Minibinder design against a cobalamin adenosyltransferase-like protein

The target is a cobalamin adenosyltransferase-like domain-containing protein from Chloroflexota.

Target sequence: MSLYQPEDKPRGSEGYQALHGWMAPPASSLSSAPLLELNAWLGIARAPAHSARVQAVLRVLQMDLQRMIEQSDASPTWDLATFVTERVRWLEQTRETMEHERRSRGSPELPGDTVTGAILDLLSVMTWRMQHGLHQEEAQADPAIQEYLERLPALLFTLARYEEDQADPYR

Starting minibinder sequence: SDEFLDELEKKAAESPENLAEFIEYLKKNIPANEEMLERYEARLEKDPGSKRIQKNVKKLKKRVKALKKALKKALKRAAS

The two are predicted to dock like this:
């Protein structure tokens, strides 16, 4: 509210649309807001990450989310179902590869051994809740987007454990 | 969505090039959605009471039917 004067309405949607694209919801859809929030949190997790590999994977996840967000403004040549099918395969393969390479097994007693890992643990829970919340709303995300989001938490868990290994050689 | 498909059908009516592009979109999208439907049906077998999965199976079945109908119509138009 401090961004608005009571009598001077901010220049309506033009002012909000002038915000940086990834931070402002698209004018046509509020259903993109959960994906925008997830994308922002992935960036917060990526920035302090110790492992370059974790950083690279998180960047790719952000690019996937950005492509799904942009689909709501659709190009006729873009095919969401094909995209998600390929990306889900990539998610599963990446998780399997990194799970094989991690040293620690199971989960820590508490989140928080690293900043990045703690945020990824939070995002695992948030993504799970988003899927349940989508069920309760009249406008549901496309089944393709739902499938991507269903597969994401397992990779985030593996990334958190991998990051913790990289940050502490004695784990 | 149905709105997206309607938009593409309008564009397809504008030129033979747009019609050909729409046909290629349909040929690509139908198998992708059929594969997704199969995965959701497998999940439904594991959790038959899930209303979310039930809704998605229904939505995907309806989408596949609409895409196939649109393809049949588009191919008929291209042949004339």
């Amino acid at each position: 509210m401090s961004l608005y004067q009571p009598e001077d309405k901010p220049r309506g949607s033009e002012g909000y649309q002038a915000l940086h694209g990834w931070m402002a919801p698209p004018a046509s859809s509020l259903s993109s807001a959960p994906l925008l929030e997830l994308n922002a949190w992935l960036g917060i997790a990526r920035a302090p990450a110790h492992s370059a590999r974790v950083q690279a994977v998180l960047r790719v996840l952000q690019m996937d989310l950005q492509r799904m967000i942009e689909q709501s403004d659709a190009s006729p040549t873009w095919d969401l179902a094909t995209f998600v099918t390929e990306r889900v395969r990539w998610l599963e393969q990446t998780r399997e590869t990194m799970e094989h390479e991690r040293r620690s097994r199971g989960s820590p007693e508490l989140p928080g051994d690293t900043v990045t890992g703690a945020i990824l643990d939070l995002l695992s829970v948030m993504t799970w809740r988003m899927q349940h919340g989508l069920h309760q709303e009249e406008a549901q995300a496309d089944p393709a987007i739902q499938e991507y989001l269903e597969r994401l938490p397992a990779l985030l868990f593996t990334l958190a454990r991998y990051e913790e290994d990289q940050a502490d050689p004695y784990r | 969505s149905d709105e997206f498909l309607d938009e593409l059908e309008k564009k397809a009516a504008e030129s033979p090039e747009n019609l050909a592009e729409f046909i290629e979109y349909l040929k690509k999208n139908i198998p992708a959605n059929e594969e997704m439907l199969e995965r959701y049906e497998a999940r439904l077998e594991k959790d038959p009471g899930s209303k979310r999965i039930q809704k998605n199976v229904k939505k995907l079945k309806k989408r596949v039917k609409a895409l196939k109908k649109a393809l049949k119509k588009a191919l008929k138009r291209a042949a004339s």

All structures and binding effects described here are predicted by computation, and none is an experimental finding.

The first mutant, R63K in the binder's third helix, is expected to leave affinity about the same. R63 forms a salt bridge with the target's D142, whereas the lysine pairs with the target's D79. Elsewhere, binder R39 gains a salt bridge to target E92, and binder M36 trades the target's A81 and P143 for E147. Either positive side chain appears able to find an acidic partner here. The starting sequence remains the working design.

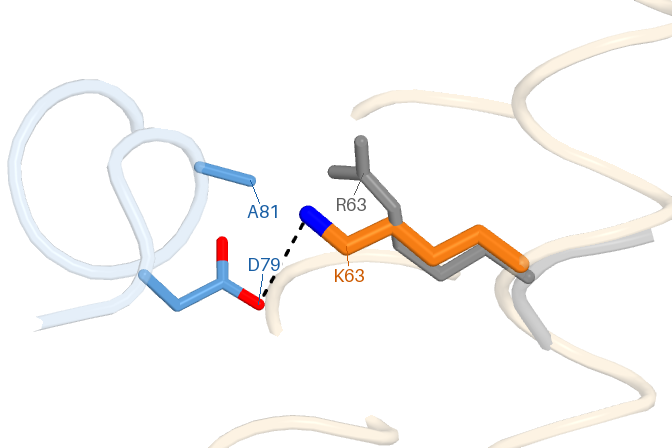
R63K near target D79 and A81, with the old binder laid onto the new pose, the old side chain in gray, the new one in orange and target residues in blue. These views use one predicted model apiece and draw its polar contacts as dashes; only those that persist from model to model count as bonds in the text.

L60S, also in the third helix, is expected to reduce affinity. The leucine rests against the target's P143, and with serine the model cannot place the binder reliably. A proline ring offers a nonpolar surface, which a short, polar side chain is probably unable to cover. Leucine stays.

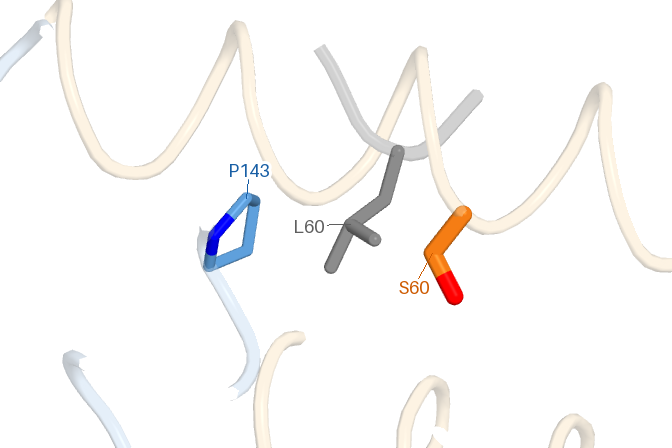
L60S beside target P143.

For N56Q, the expectation is a large reduction in affinity. Binder N56, a turn away from position 60, lies against the target's P143 and hydrogen bonds to its Q146. The mutant has no dependable binding pose, so its contacts cannot be read. Glutamine keeps the amide but adds a methylene, which suggests that the length of the side chain matters as well as its chemistry. The replacement is dropped.

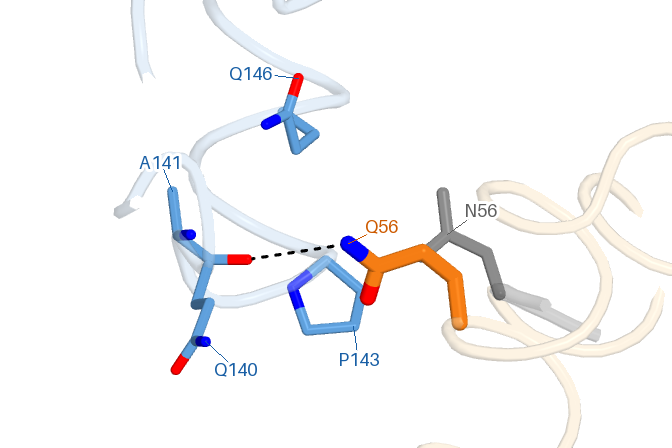
N56Q with target Q140, A141, P143 and Q146.

L60I is expected to enhance affinity. Isoleucine touches the target's P143 as leucine does, but the surroundings shift: binder L5, R63 and L67 all come into contact with target W78, while binder N29 leaves target D79 and binder M36 leaves target A81. Isoleucine branches closer to the backbone and may seat the helix a little differently while keeping the proline covered. This mutant becomes the working design.

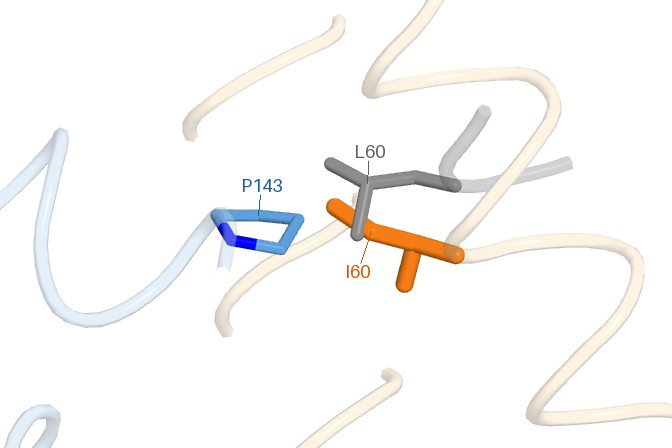
L60I beside target P143.

No real change in affinity is expected from D6A, in the binder's first helix. Neither the aspartate nor the alanine makes a lasting contact with the target. Some contacts move elsewhere, including the loss of those from binder L5 and R63 to target W78, so these particular contacts may not be what favors I60. The working design keeps D6.

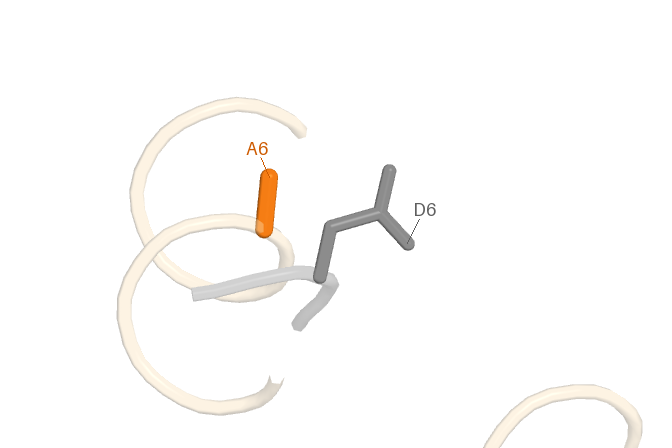
D6A, with no target residue close enough to be drawn.

R39L, in the second helix, is expected to reduce affinity sharply. Binder R39 hydrogen bonds to the target's T85 and both lies along and forms a salt bridge with its E147, although it also sits near the like-charged R151 of the target. Leucine retains only the packing against E147, and binder R43 switches its salt bridge from target E150 to E147. The arginine's polar interactions seem to be worth much more than relief from the nearby positive charge. R39 is retained.

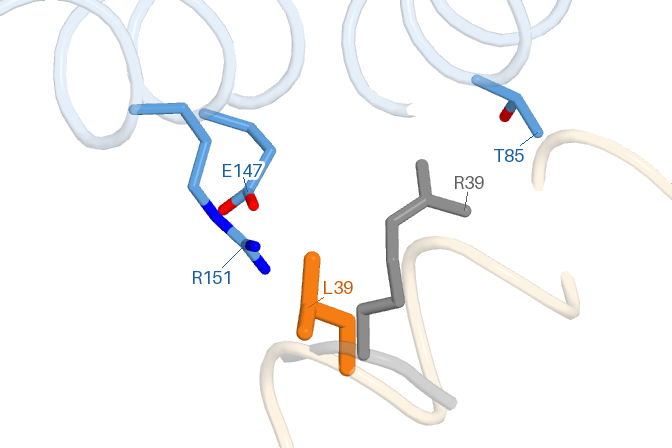
R39L among target T85, E147 and R151.

With N33H, affinity is expected to be enhanced. The asparagine, in the binder's second helix, only grazes the target's W78 and A81, whereas histidine makes firm contact with both. Its larger, flat ring plausibly fills space that the amide leaves open. H33 joins I60 in the working design.

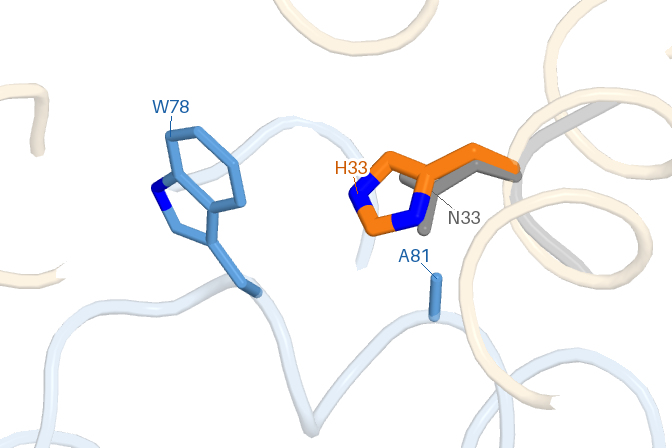
N33H next to target W78 and A81.

R63N is expected to reduce affinity greatly. In the working design, binder R63 leans on the target's W78 and forms a salt bridge with its D142, while the shorter, neutral asparagine holds no stable contact. Since lysine is tolerated here in the starting sequence, the likely requirement is a long, positive side chain that can reach one of the target's aspartates. Arginine stays.

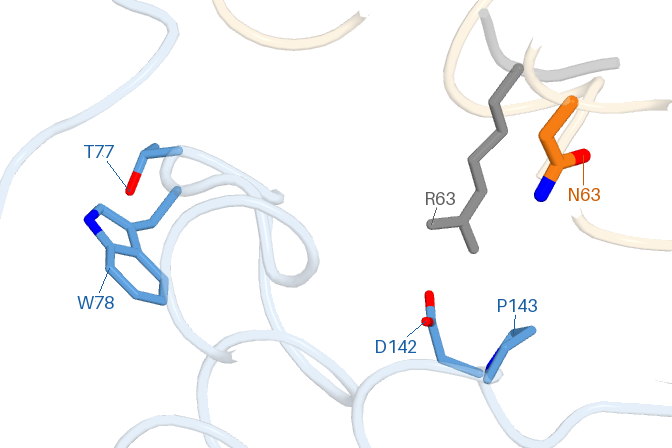
R63N with target T77, W78, D142 and P143.

A steep reduction in affinity is expected for M36A. The methionine extends from the binder's second helix onto the target's P143 and A144, and with alanine the predicted pose becomes uncertain. A lone methyl group probably leaves a gap over this nonpolar patch. The replacement is not carried forward.

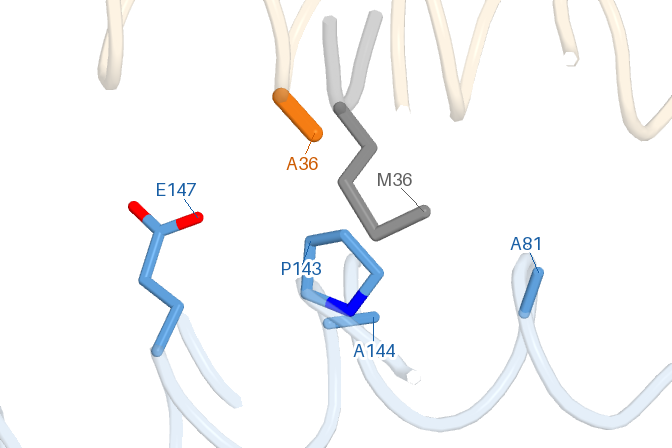
M36A with target A81, P143, A144 and E147.

The double mutant N29S/M36L is expected to enhance affinity. Binder N29 only brushes the target's W78, D79 and T82, whereas serine hydrogen bonds to D79. Leucine at binder position 36 keeps the contacts with target P143 and A144 and adds E147. Nearby, binder R39 gives up its hydrogen bond to target T85 and gains a salt bridge to E92, binder R43 pairs with target E147, and binder F4 meets target W78. A better-placed hydroxyl and a snug hydrophobic side chain could each help, but neither is tested alone. Both enter the working design.

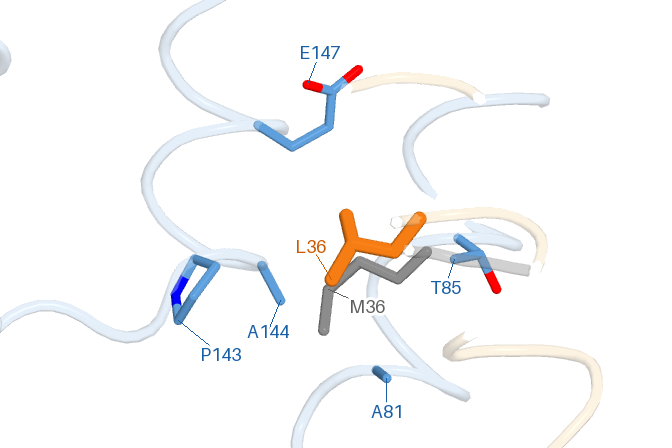
M36L with target A81, T85, P143, A144 and E147.

Y25Q/L36E, both in the second helix, is expected to reduce affinity by a wide margin. Binder Y25 lies against the target's D79 and hydrogen bonds to it, while glutamine makes only glancing contact with target W78. Glutamate at binder position 36 still covers target P143 and A144 and hydrogen bonds to the A144 backbone, but it brings a negative charge close to the target's D142 and E147. The salt bridges from binder R39 to target E92 and from binder R43 to target E147 also disappear. Charge repulsion is a plausible cause, though the two replacements cannot be separated. Neither is kept.

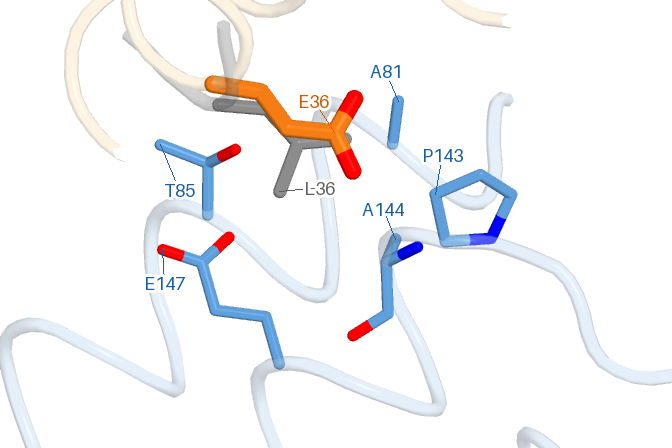
L36E with target A81, T85, P143, A144 and E147.

H33I is expected to reduce affinity strongly. In the current working design, binder H33 contacts the target's A81, and isoleucine does the same. The differences lie elsewhere: binder A32 loses target A81 and binder R52 loses its salt bridge to target E150, while binder S29 gains a hydrogen bond to target T82 and binder E35 settles against target R89. The branched side chain may nudge the helix out of place, but the contacts do not clearly explain so large an effect. Histidine stays.

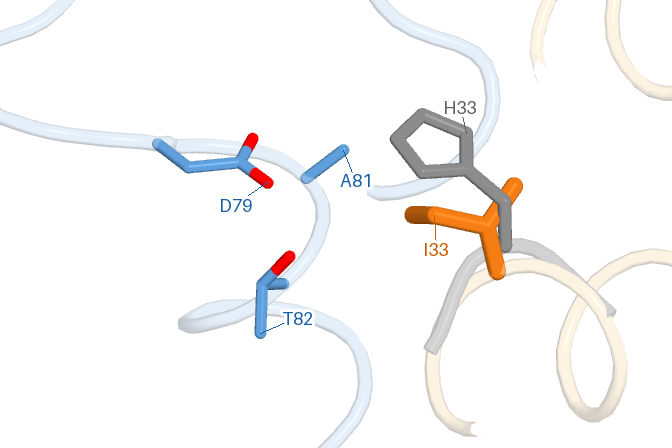
H33I near target D79, A81 and T82.

H33M is likewise expected to bring a large reduction in affinity. Methionine also touches the target's A81, and the same contacts are lost, binder A32 with target A81 and binder R52 with target E150. Because methionine is unbranched and flexible, branching cannot be the whole explanation for isoleucine. The position seems to favor the flat shape or polarity of histidine over a purely hydrophobic chain, and H33 is retained.

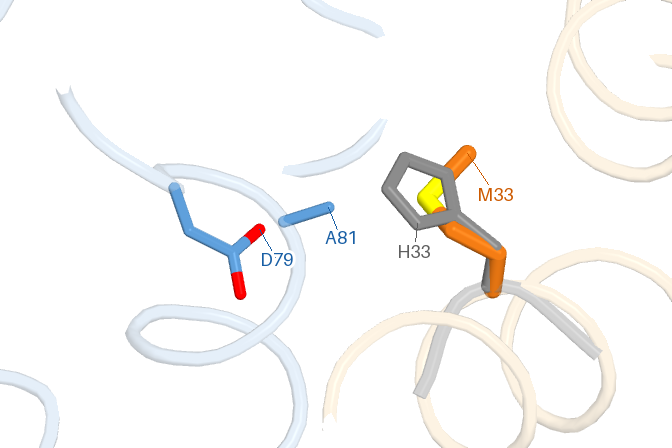
H33M near target D79 and A81.

E35D, in the second helix, is expected to reduce affinity. Both acids rest against the target's T85 and form a salt bridge with its R89, so the contacts alone do not account for the difference. Aspartate is shorter and less favorable in a helix, and may make the same pairing with more strain. The working design keeps E35.

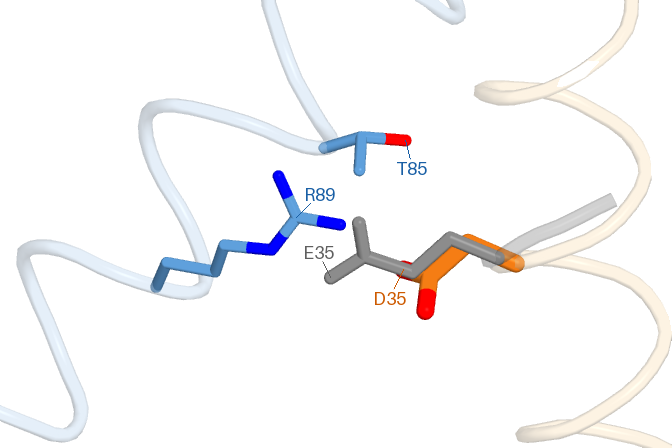
E35D with target T85 and R89.

Affinity is expected to stay roughly level with Y25D. The tyrosine's packing and hydrogen bond with the target's D79 give way to an aspartate contact with target W78. Binder S29 also loses its hydrogen bond to D79, but binder L8, S29 and H33 all gain contact with W78, which may compensate. This tolerance points toward L36E as the main problem in Y25Q/L36E, although glutamine itself is never tested alone. Y25 remains.

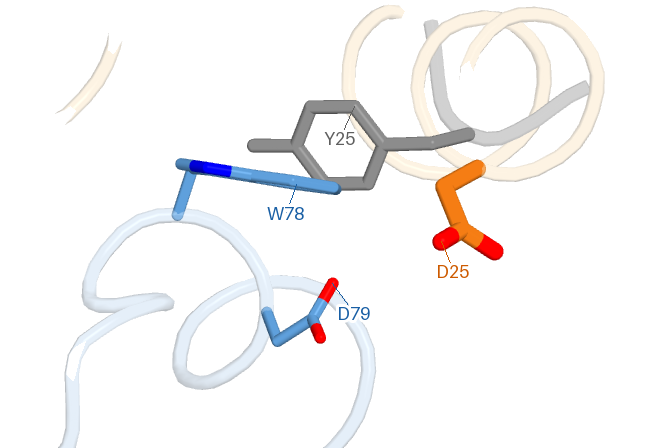
Y25D beside target W78 and D79.

E3K, near the start of the first helix, is expected to have little effect on affinity. The glutamate only skims the target's P76, and the lysine has no persistent contact. The position is probably too peripheral for a charge reversal to matter, and the working design is unchanged.

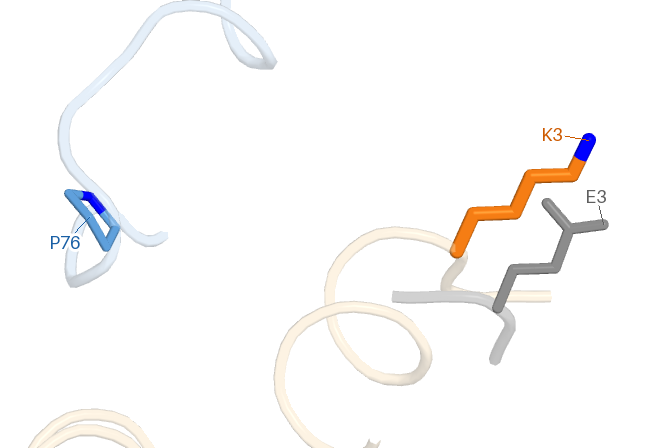
E3K near target P76.

F4K, in the same helix, is expected to enhance affinity. The phenylalanine lies across the target's P76, W78 and D79, whereas the lysine hydrogen bonds to the backbone of W78. Binder Y25 also gains contact with target T77. A specific polar interaction may suit this loop better than a broad aromatic contact, and the positive charge could be welcome near the target's D79, although no salt bridge is seen. K4 is carried forward.

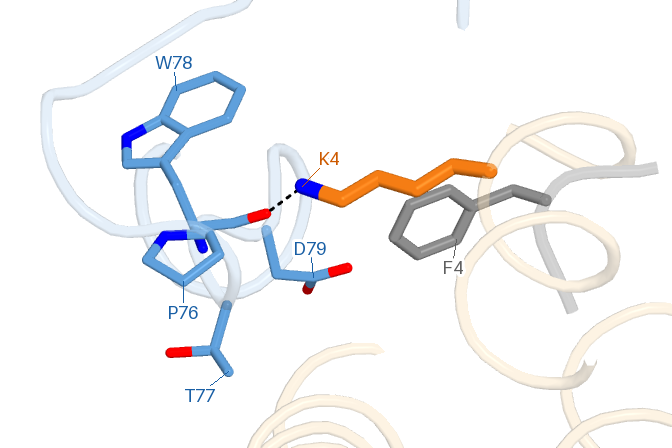
F4K with target P76, T77, W78 and D79.

The best design overall is F4K/N29S/N33H/M36L/L60I. It has a confidently modelled interface and is expected to enhance affinity greatly over the starting minibinder.

Final sequence: SDEKLDELEKKAAESPENLAEFIEYLKKSIPAHEELLERYEARLEKDPGSKRIQKNVKKIKKRVKALKKALKKALKRAAS

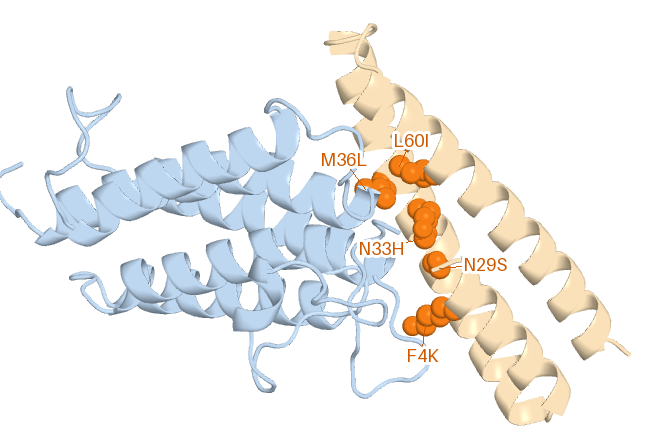
The whole final complex, with the target in pale blue, the binder in pale orange and the side chains that differ from the start as orange spheres.

For this target, the predictions favor a closely fitted, mostly nonpolar cover over its P143 and A144. On the binder, that means leucine or methionine at position 36 and isoleucine in preference to leucine at 60, with Y40 and K59 also touching the proline. Binder position 56 favors asparagine, which touches the same proline and hydrogen bonds to target Q146. Alanine at 36, serine at 60 and glutamine at 56 are all disfavored, and an acid at 36 is probably best avoided so close to the target's D142 and E147.

Around this patch, the predictions favor long side chains of complementary charge. Binder R39 pairs with target E92 and E147, binder R43 with target E147, and binder R63 with target D142, while binder E35 reaches target R89. Lysine is tolerated at 63, but removing the charge at 39 or 63, or shortening the acid at 35, is predicted to weaken binding.

Along the target's stretch from P76 to T82, the predictions favor histidine at binder position 33 over asparagine, and strongly over isoleucine or methionine. They also favor a lysine at binder position 4 that hydrogen bonds to the target's W78 backbone. Binder S29 hydrogen bonds to target D79, though its benefit is seen only together with L36. Binder positions 3, 6 and 25 tolerate the single replacements tried and appear to leave more freedom.